Q: What are the two sequences?

A: The target is a bacterial S23 ribosomal protein: MEKIRNFRDLEIWKLGKSIVVDVYRATKGFPKEEIYGLVSQMRRAAVSIPSNIAEGFNRKHNAEYRQFLYVALGSCAELETHVEIAHDLAFVMVAQRDELLERLDHESKMLRNLIKRL

The starting binder is a nanobody: DVQLVESGGGLVQPGGSLRLSCAASGRTLSNYATGWFRQAPGKEREFVVAIYFGIPSKDAVSLEGRFTISRDNAKNTVYLQINSLRPEDTAVYYCASVELSELLVGDDESEYAYWGQGTLVTVSS

The two are predicted to dock like this:
């Protein structure tokens, strides 16, 4: 893509960053005993998404770029699992779960499409 | 396939306001990025603003907050509110969309698959 000058132009990075914000907001009300449990795990998985996109973009070779995108994709699946568990434990409401899962589904699809184009 | 029809253009005075509409059919816009582009006479088409997941992008043209995008999912329609109109805003305004999963750079017109015919906005006294 000739117009892409840095990872901040990528919509997958922008969506990934918005997912991080949503996760921090959603986990803010979790029980205190989860601070080093599910809260920590969810926030790490969320931050990993845009972080790996940015790191892969800065790699010289497409094979490396693809590898980082696969890591981001794996973090999407991990976070989806955390969101489902958080809902099962009544830490997030069905509306929050559905919104987060929808955004993660789109992020995953965008990542797969970029991987295919490399 | 998505079919897009713009409306709401016309002649307005400087300082006035307009709301443009982009009605979509064929598919719901919930899985699509939808944006507005404009082409002034004798100029290249340029990005105005887009919306994905109900969240507006920032203005690529830096239009000083005068352009606001929104989406009504029930009507499958995207709106562009243009305030404090200036003569340089005179242009044909186009609505465009693409499946969100296919979008890499939101202000790049080459990434948008579906386009309306455009609606003319003329700002003159």
């Amino acid at each position: 893509m000739e117009k892409i000058r840095n990872f901040r132009d990528l919509e997958i990075w922008k969506l990934g960053k918005s997912i991080v914000v949503d996760v921090y907001r959603a986990t803010k009300g979790f029980p205190k005993e989860e601070i080093y449990g599910l809260v920590s795990q969810m926030r790490r998985a969320a931050v990993s998404i845009p972080s790996n996109i940015a790191e892969g973009f800065n790699r010289k070779h497409n094979a490396e770029y693809r590898q980082f995108l696969y890591v981001a994709l794996g973090s999407c699946a991990e976070l989806e699992t955390h969101v489902e568990i958080a809902h099962d434990l009544a830490f997030v409401m069905v509306a929050q779960r559905d919104e987060l899962l929808e955004r993660l589904d789109h992020e995953s699809k965008m990542l797969r499409n970029l991987i295919k184009r490399l | 396939d998505v079919q897009l029809v713009e409306s709401g253009g016309g002649l307005v005075q400087p300082g006035g306001s307009l709301r443009l509409s982009c009605a979509a059919s064929g598919r719901t816009l919930s899985n699509y990025a939808t944006g507005w582009f404009r082409q002034a006479p004798g100029k290249e088409r340029e990005f105005v603003v887009a919306i994905y997941f109900g969240i507006p992008s920032k203005d690529a043209v830096s239009l000083e907050g005068r352009f606001t995008i929104s989406r009504d999912n029930a009507k499958n329609t995207v709106y562009l509110q243009i305030n404090s109109l200036r003569p340089e805003d005179t242009a044909v305004y186009y609505c465009a969309s693409v499946e969100l999963s296919e979008l890499l750079v939101g202000d790049d017109e080459s990434e948008y698959a579906y386009w309306g015919q455009g609606t003319l906005v003329t700002v003159s006294s």

Q: Where does the nanobody sit?

A: Its CDR2 and CDR3 loops meet a largely helical surface that includes target E11, L15, H106, K109, N113 and L114, along with the target's N-terminal stretch. Numbering is sequential along each chain, with no antibody scheme. All structures and effects on binding here are computed, and none is measured. Each trial makes swaps in the parent, meaning the best binder so far.

Q: Trial 1 is F53Q, in CDR2, where the phenylalanine rests against target L15 and H106. What happens?

A: Computed binding goes down, and the variant cannot be placed reliably on the target. A polar amide is probably a poor substitute for a ring beside leucine and histidine.

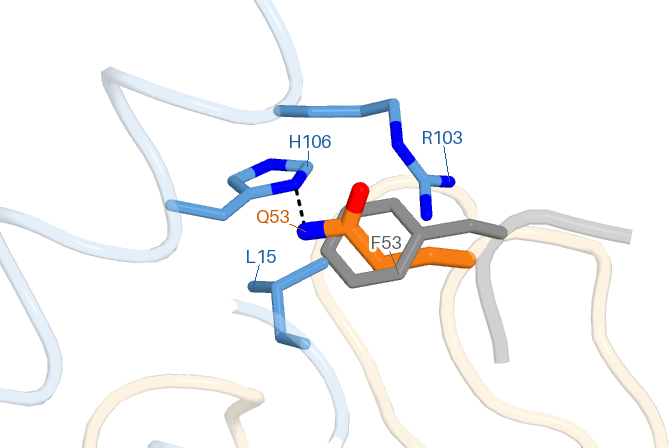
F53Q near target L15, R103 and H106, with the old side chain gray, the new one orange and target residues blue. Throughout, dashed lines are the polar contacts of just the one model drawn; the text counts only contacts that most of the models share.

Q: Trial 2 pairs S101H with L104V in CDR3. S101 touches target K109 and hydrogen-bonds to N113. L104 contacts target M1 and L114, and pairs backbone to backbone with E11. How does it fare?

A: It comes out behind in the prediction, with an uncertain pose. Valine may be too short to reach L114, or histidine may fit awkwardly, but the effects cannot be separated.

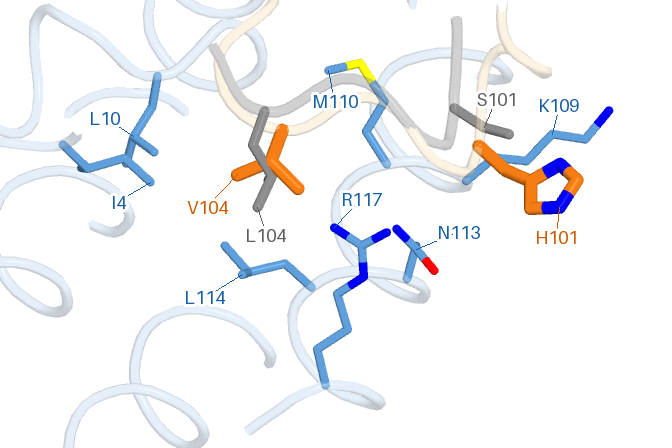
L104V and S101H near target L10, K109, N113 and L114.

Q: Trial 3 combines P56T and G106R. P56, in CDR2, has no lasting target contact, while G106, in CDR3, hydrogen-bonds through its backbone to target E11. What is the result?

A: Predicted affinity rises sharply, and both swaps enter the parent. R106 keeps the backbone bond, lies along E11 and forms a salt bridge with it, despite the like charge of target K14 nearby. Binder F53 trades L15 for target E102 and R103. T56 makes no lasting contact, so arginine is the likelier cause, though it is not tested alone.

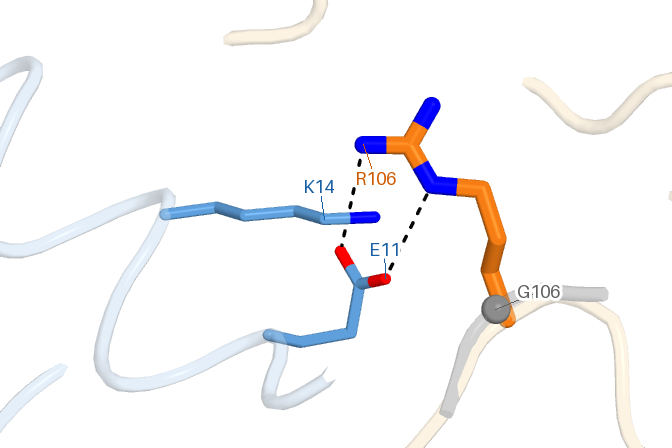
G106R beside target E11 and K14.

Q: Trial 4 is D107E. The aspartate's backbone hydrogen-bonds to target K3. Does a longer acid matter?

A: Predicted binding is essentially unchanged, and the parent keeps D107. The glutamate loses that bond and sits near the like-charged target E11. These contacts do not explain why it is tolerated.

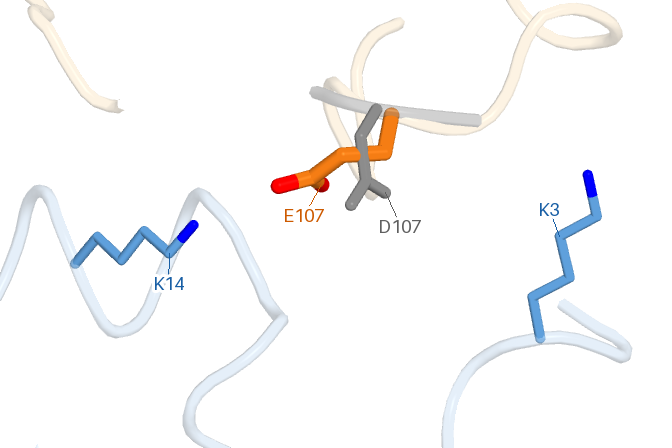
D107E with target K3 and K14.

Q: Trial 5 makes L104I, V105Q and R106Y. L104 now nestles among target M1, L10, L114 and R117, V105 touches target I4, and R106 pairs with E11. What follows?

A: Computed binding goes down steeply, and no dependable pose emerges. Tyrosine cannot form the salt bridge, glutamine replaces a nonpolar contact, and isoleucine branches differently from leucine. Any of these could contribute.

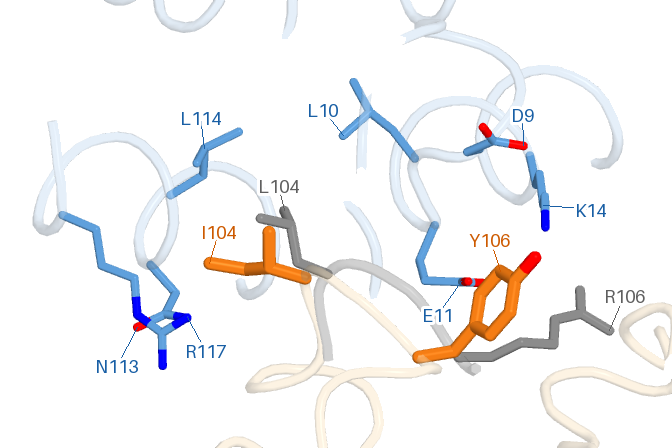
L104I and R106Y near target L10, E11, K14, L114 and R117.

Q: Trial 6 is Y52L, in CDR2. The tyrosine hydrogen-bonds to target E11. What does leucine do?

A: Predicted binding is improved, and L52 is carried forward. It only grazes E11, and binder F53 loses its contacts with target E102, R103 and H106. The contacts do not account for the gain, but the tyrosine's hydrogen bond appears dispensable.

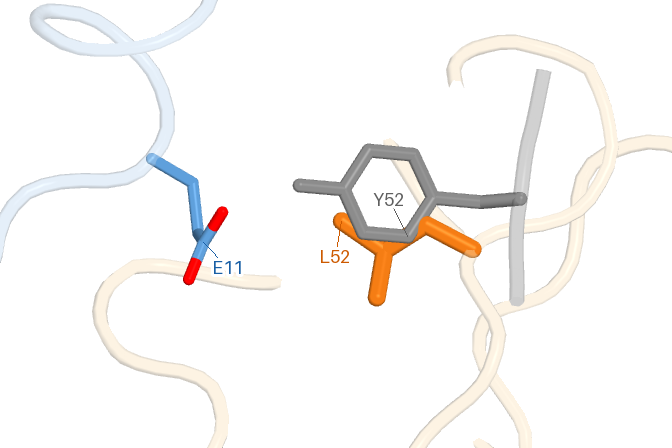
Y52L beside target E11.

Q: Trial 7 is V105F, at the valine that leans on target I4. How does a ring fare?

A: The swap is predicted to be advantageous and joins the parent. F105 lies against target R5, D9 and L10, probably covering surface that valine cannot reach. Binder D107 gains a salt bridge to R5, L52 settles against E11 and F53 regains target H106, while L104 gives up a contact with I4.

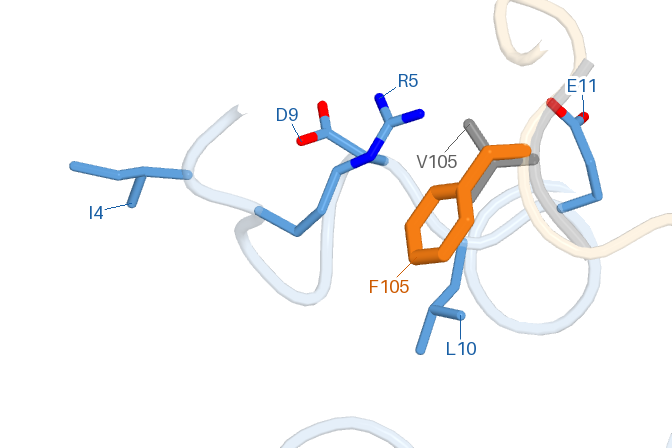
V105F among target I4, R5, D9, L10 and E11.

Q: Trial 8 brings E99P, L100Y and S101T. E99 has no consistent target contact, L100 touches target H106, and S101 meets K109 and bonds to N113 through both backbone and side chain. What is the outcome?

A: Computed binding goes up, and all three are kept. Y100 spans target H106 and M110. T101 retains the K109 contact and the backbone bond to N113, although its side chain and binder E102 no longer bond to N113. Broader aromatic packing may help, and P99, still out of contact, may stiffen the loop. No single swap can be credited.

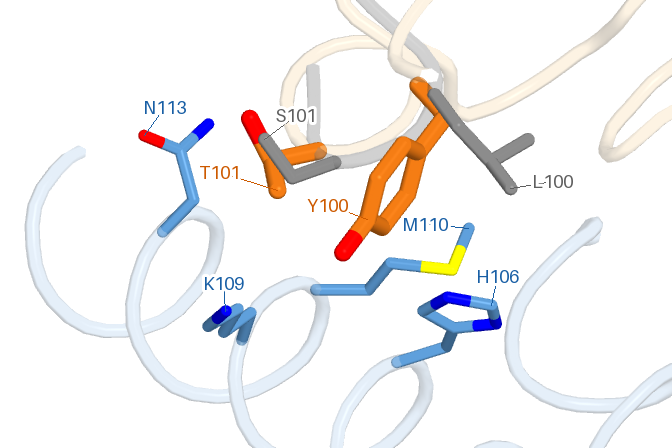
S101T and L100Y with target H106, K109, M110 and N113.

Q: Trial 9 is T101R with F105E. T101 sits at target K109 and N113, and F105 covers R5, D9 and L10. What do charges do here?

A: Predicted affinity falls sharply, and the pose is unreliable. Arginine could be repelled by K109, while glutamate removes the ring and would bring a negative charge near D9.

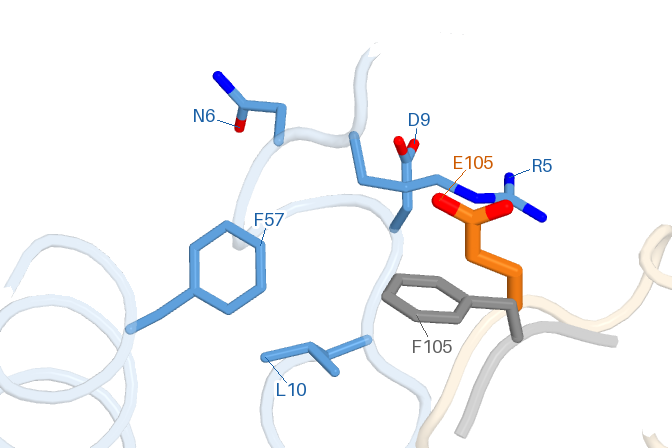
F105E laid onto the parent's pose, near target R5, N6, D9, L10 and F57.

Q: Trial 10 makes F105S, D107G and D108L. F105 covers the patch around target L10, D107 now forms salt bridges with target K3 and R5, and D108 just brushes R5. How does it compare?

A: It comes out behind the parent in the prediction. S105 touches target I4 and bonds to the backbone of D9, G107 has no stable contact, and L108 meets target E2 and I4. The new contacts apparently fail to repay the lost ring and salt bridges.

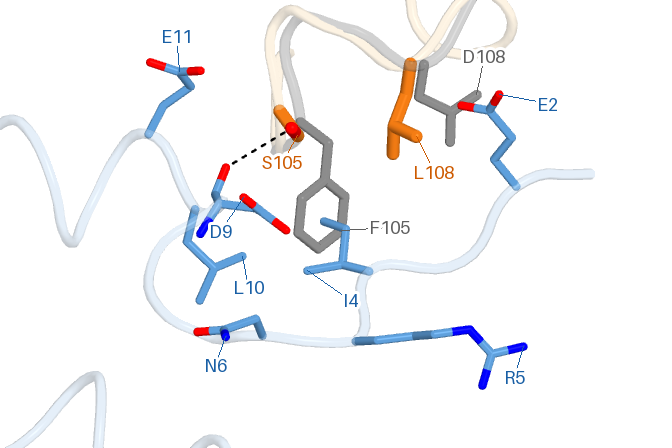
F105S and D108L near target E2, I4, R5, D9 and L10.

Q: Trial 11 combines L52S, F53H and D107Y. L52 lies against target E11, F53 against L15 and H106 again, and D107 pairs with K3 and R5. What happens?

A: The combination is predicted to be very damaging. S52 and H53 hardly reach E11 and H106. Y107 touches K3 and hydrogen-bonds to target D9, but the salt bridges are gone, as is binder R106's backbone bond to E11. New hydrogen bonds from binder Y100 and T101 seem insufficient to offset these losses.

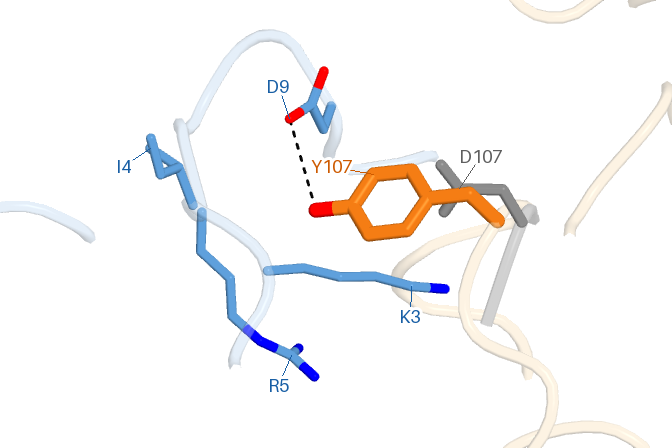
D107Y with target K3, I4, R5 and D9.

Q: Trial 12 pairs L52Y, at target E11, with F105S, at target R5, D9 and L10. What is the effect?

A: Predicted binding is greatly reduced. Y52 bonds to E11 again, and S105 meets I4 and the D9 backbone. Binder D107 loses its salt bridges and T101 its backbone bond to N113. The ring may help hold CDR3 in place, though the return to tyrosine undoes an earlier gain and probably shares the blame.

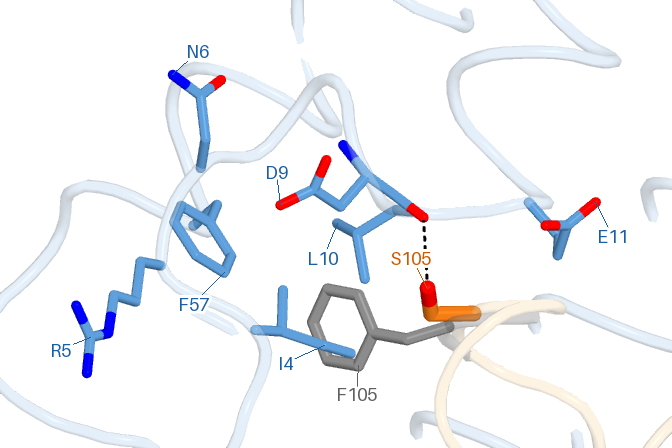
F105S near target I4, R5, D9, L10 and F57.

Q: Trial 13 is T101N with D107L, changing the residues that meet target K109 and N113, and target K3 and R5. What is the result?

A: Computed binding goes down a long way, with no trustworthy placement. Leucine cannot pair with those basic side chains, a plausible cost, but the asparagine's share is unknown.

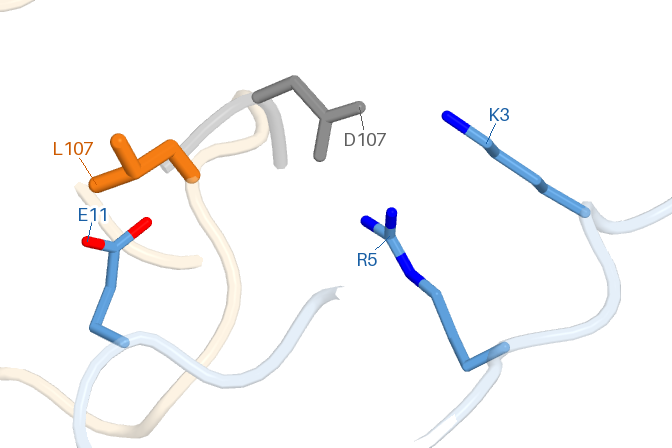
D107L laid onto the parent's pose, near target K3, R5 and E11.

Q: Trial 14 is T101R alone, at the threonine touching target K109 and bonded to N113. How does it do?

A: Predicted affinity falls. R101 keeps the backbone bond and contacts both residues, but brings its positive charge close to K109, so repulsion is a likely cause. The drop is smaller than in trial 9, suggesting that F105E adds harm there.

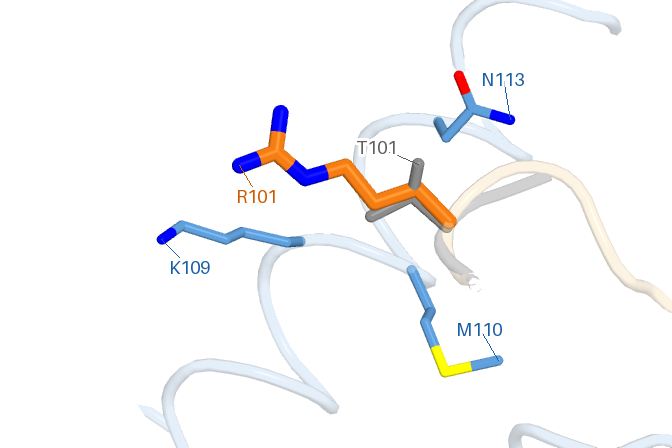
T101R beside target K109, M110 and N113.

Q: Trial 15 makes L52N, F53A and D107Y, altering the contacts with target E11, with L15 and H106, and with K3 and R5. What follows?

A: Predicted binding is reduced. N52 hydrogen-bonds to E11, A53 reaches only H106, and Y107 meets K3 and D9, while binder R106 again loses its backbone bond. Neighbors may soften the loss, since binder I55 takes up L15, D108 pairs with R5 and F105 reaches target F57.

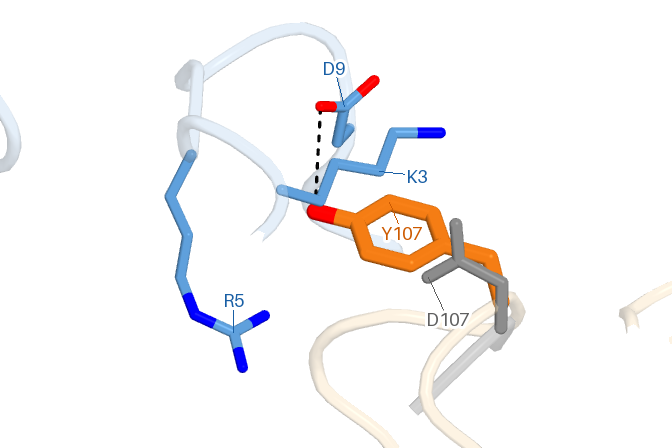
D107Y near target K3, R5 and D9.

Q: Trial 16 is F53N with L104N. F53 covers target L15 and H106, and L104 sits among target L10, L114 and R117. How do amides fare?

A: They come out far behind in the prediction. N53 keeps only H106, and N104 keeps only its backbone pairing with E11. Lost nonpolar packing is the probable reason, though the two positions' shares cannot be separated.

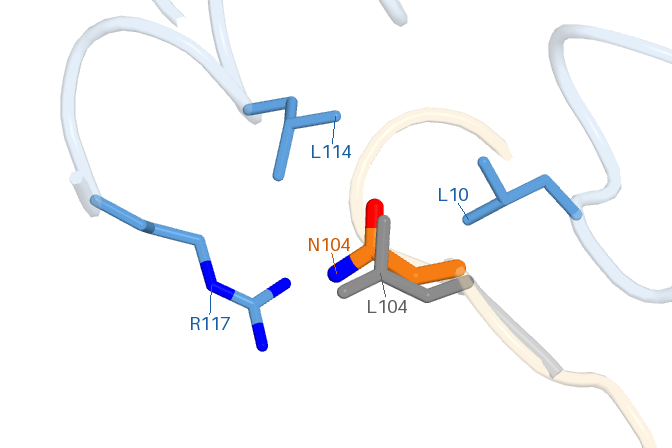
L104N with target L10, L114 and R117.

Q: Trial 17 pairs F53L with Y100W. F53 touches target L15 and H106, and Y100 touches H106 and M110. What happens?

A: Computed binding goes down. W100 has the same partners as tyrosine, while L53 keeps H106 but misses L15. Leucine's shorter reach may be responsible, or tryptophan may fit less well.

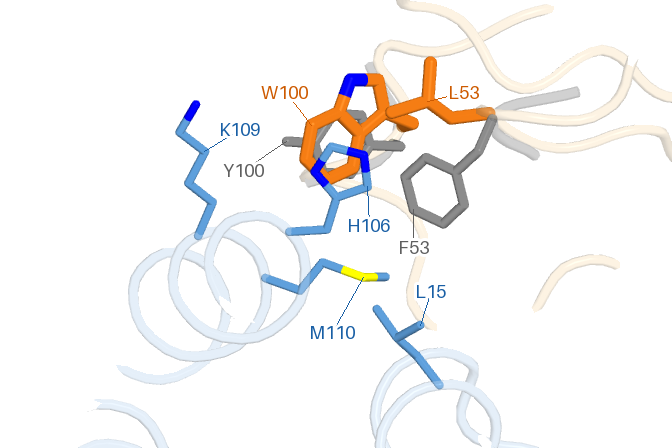
Y100W and F53L near target L15, H106, K109 and M110.

Q: Which design is best overall?

A: The one from trial 8, carrying Y52L, P56T, E99P, L100Y, S101T, V105F and G106R. Its predicted binding is greatly improved over the start, and its interface is modelled with confidence.

Its sequence is: DVQLVESGGGLVQPGGSLRLSCAASGRTLSNYATGWFRQAPGKEREFVVAILFGITSKDAVSLEGRFTISRDNAKNTVYLQINSLRPEDTAVYYCASVPYTELLFRDDESEYAYWGQGTLVTVSS

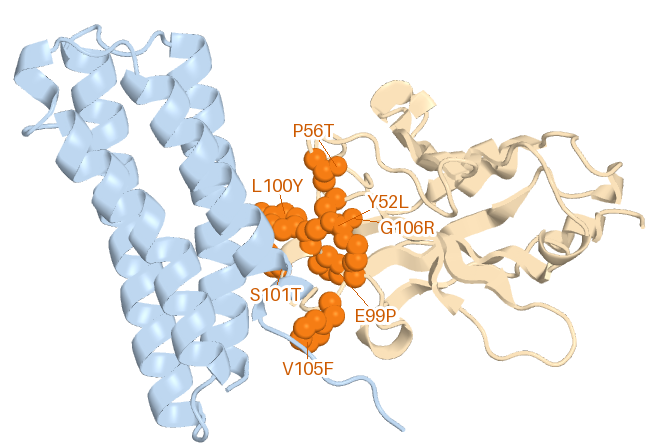
The final complex, with the target pale blue, the binder pale orange and the side chains that differ from the start as orange spheres.

Q: What does this target want from a binder?

A: The predictions favor a CDR3 that combines nonpolar packing with matched charges. Binder L104 fits against target L10, L114 and R117, and F105 covers R5, D9 and L10. Binder R106 pairs with target E11, while an acid at 107 suits K3 and R5. Backbone hydrogen bonds tie binder 104 and 106 to E11, 101 to N113 and 102 to R117.

Around target H106, they favor binder F53 reaching to L15 and Y100 reaching to M110, with a small neutral residue at 101 and leucine over tyrosine at 52. They disfavor arginine beside target K109, polar replacements at 53, 104 and 105, and losing the charge at 106 or 107. Support is firmest for L52, F105, keeping F53 and avoiding R101, which come from single swaps. The other preferences are inferred mainly from combinations.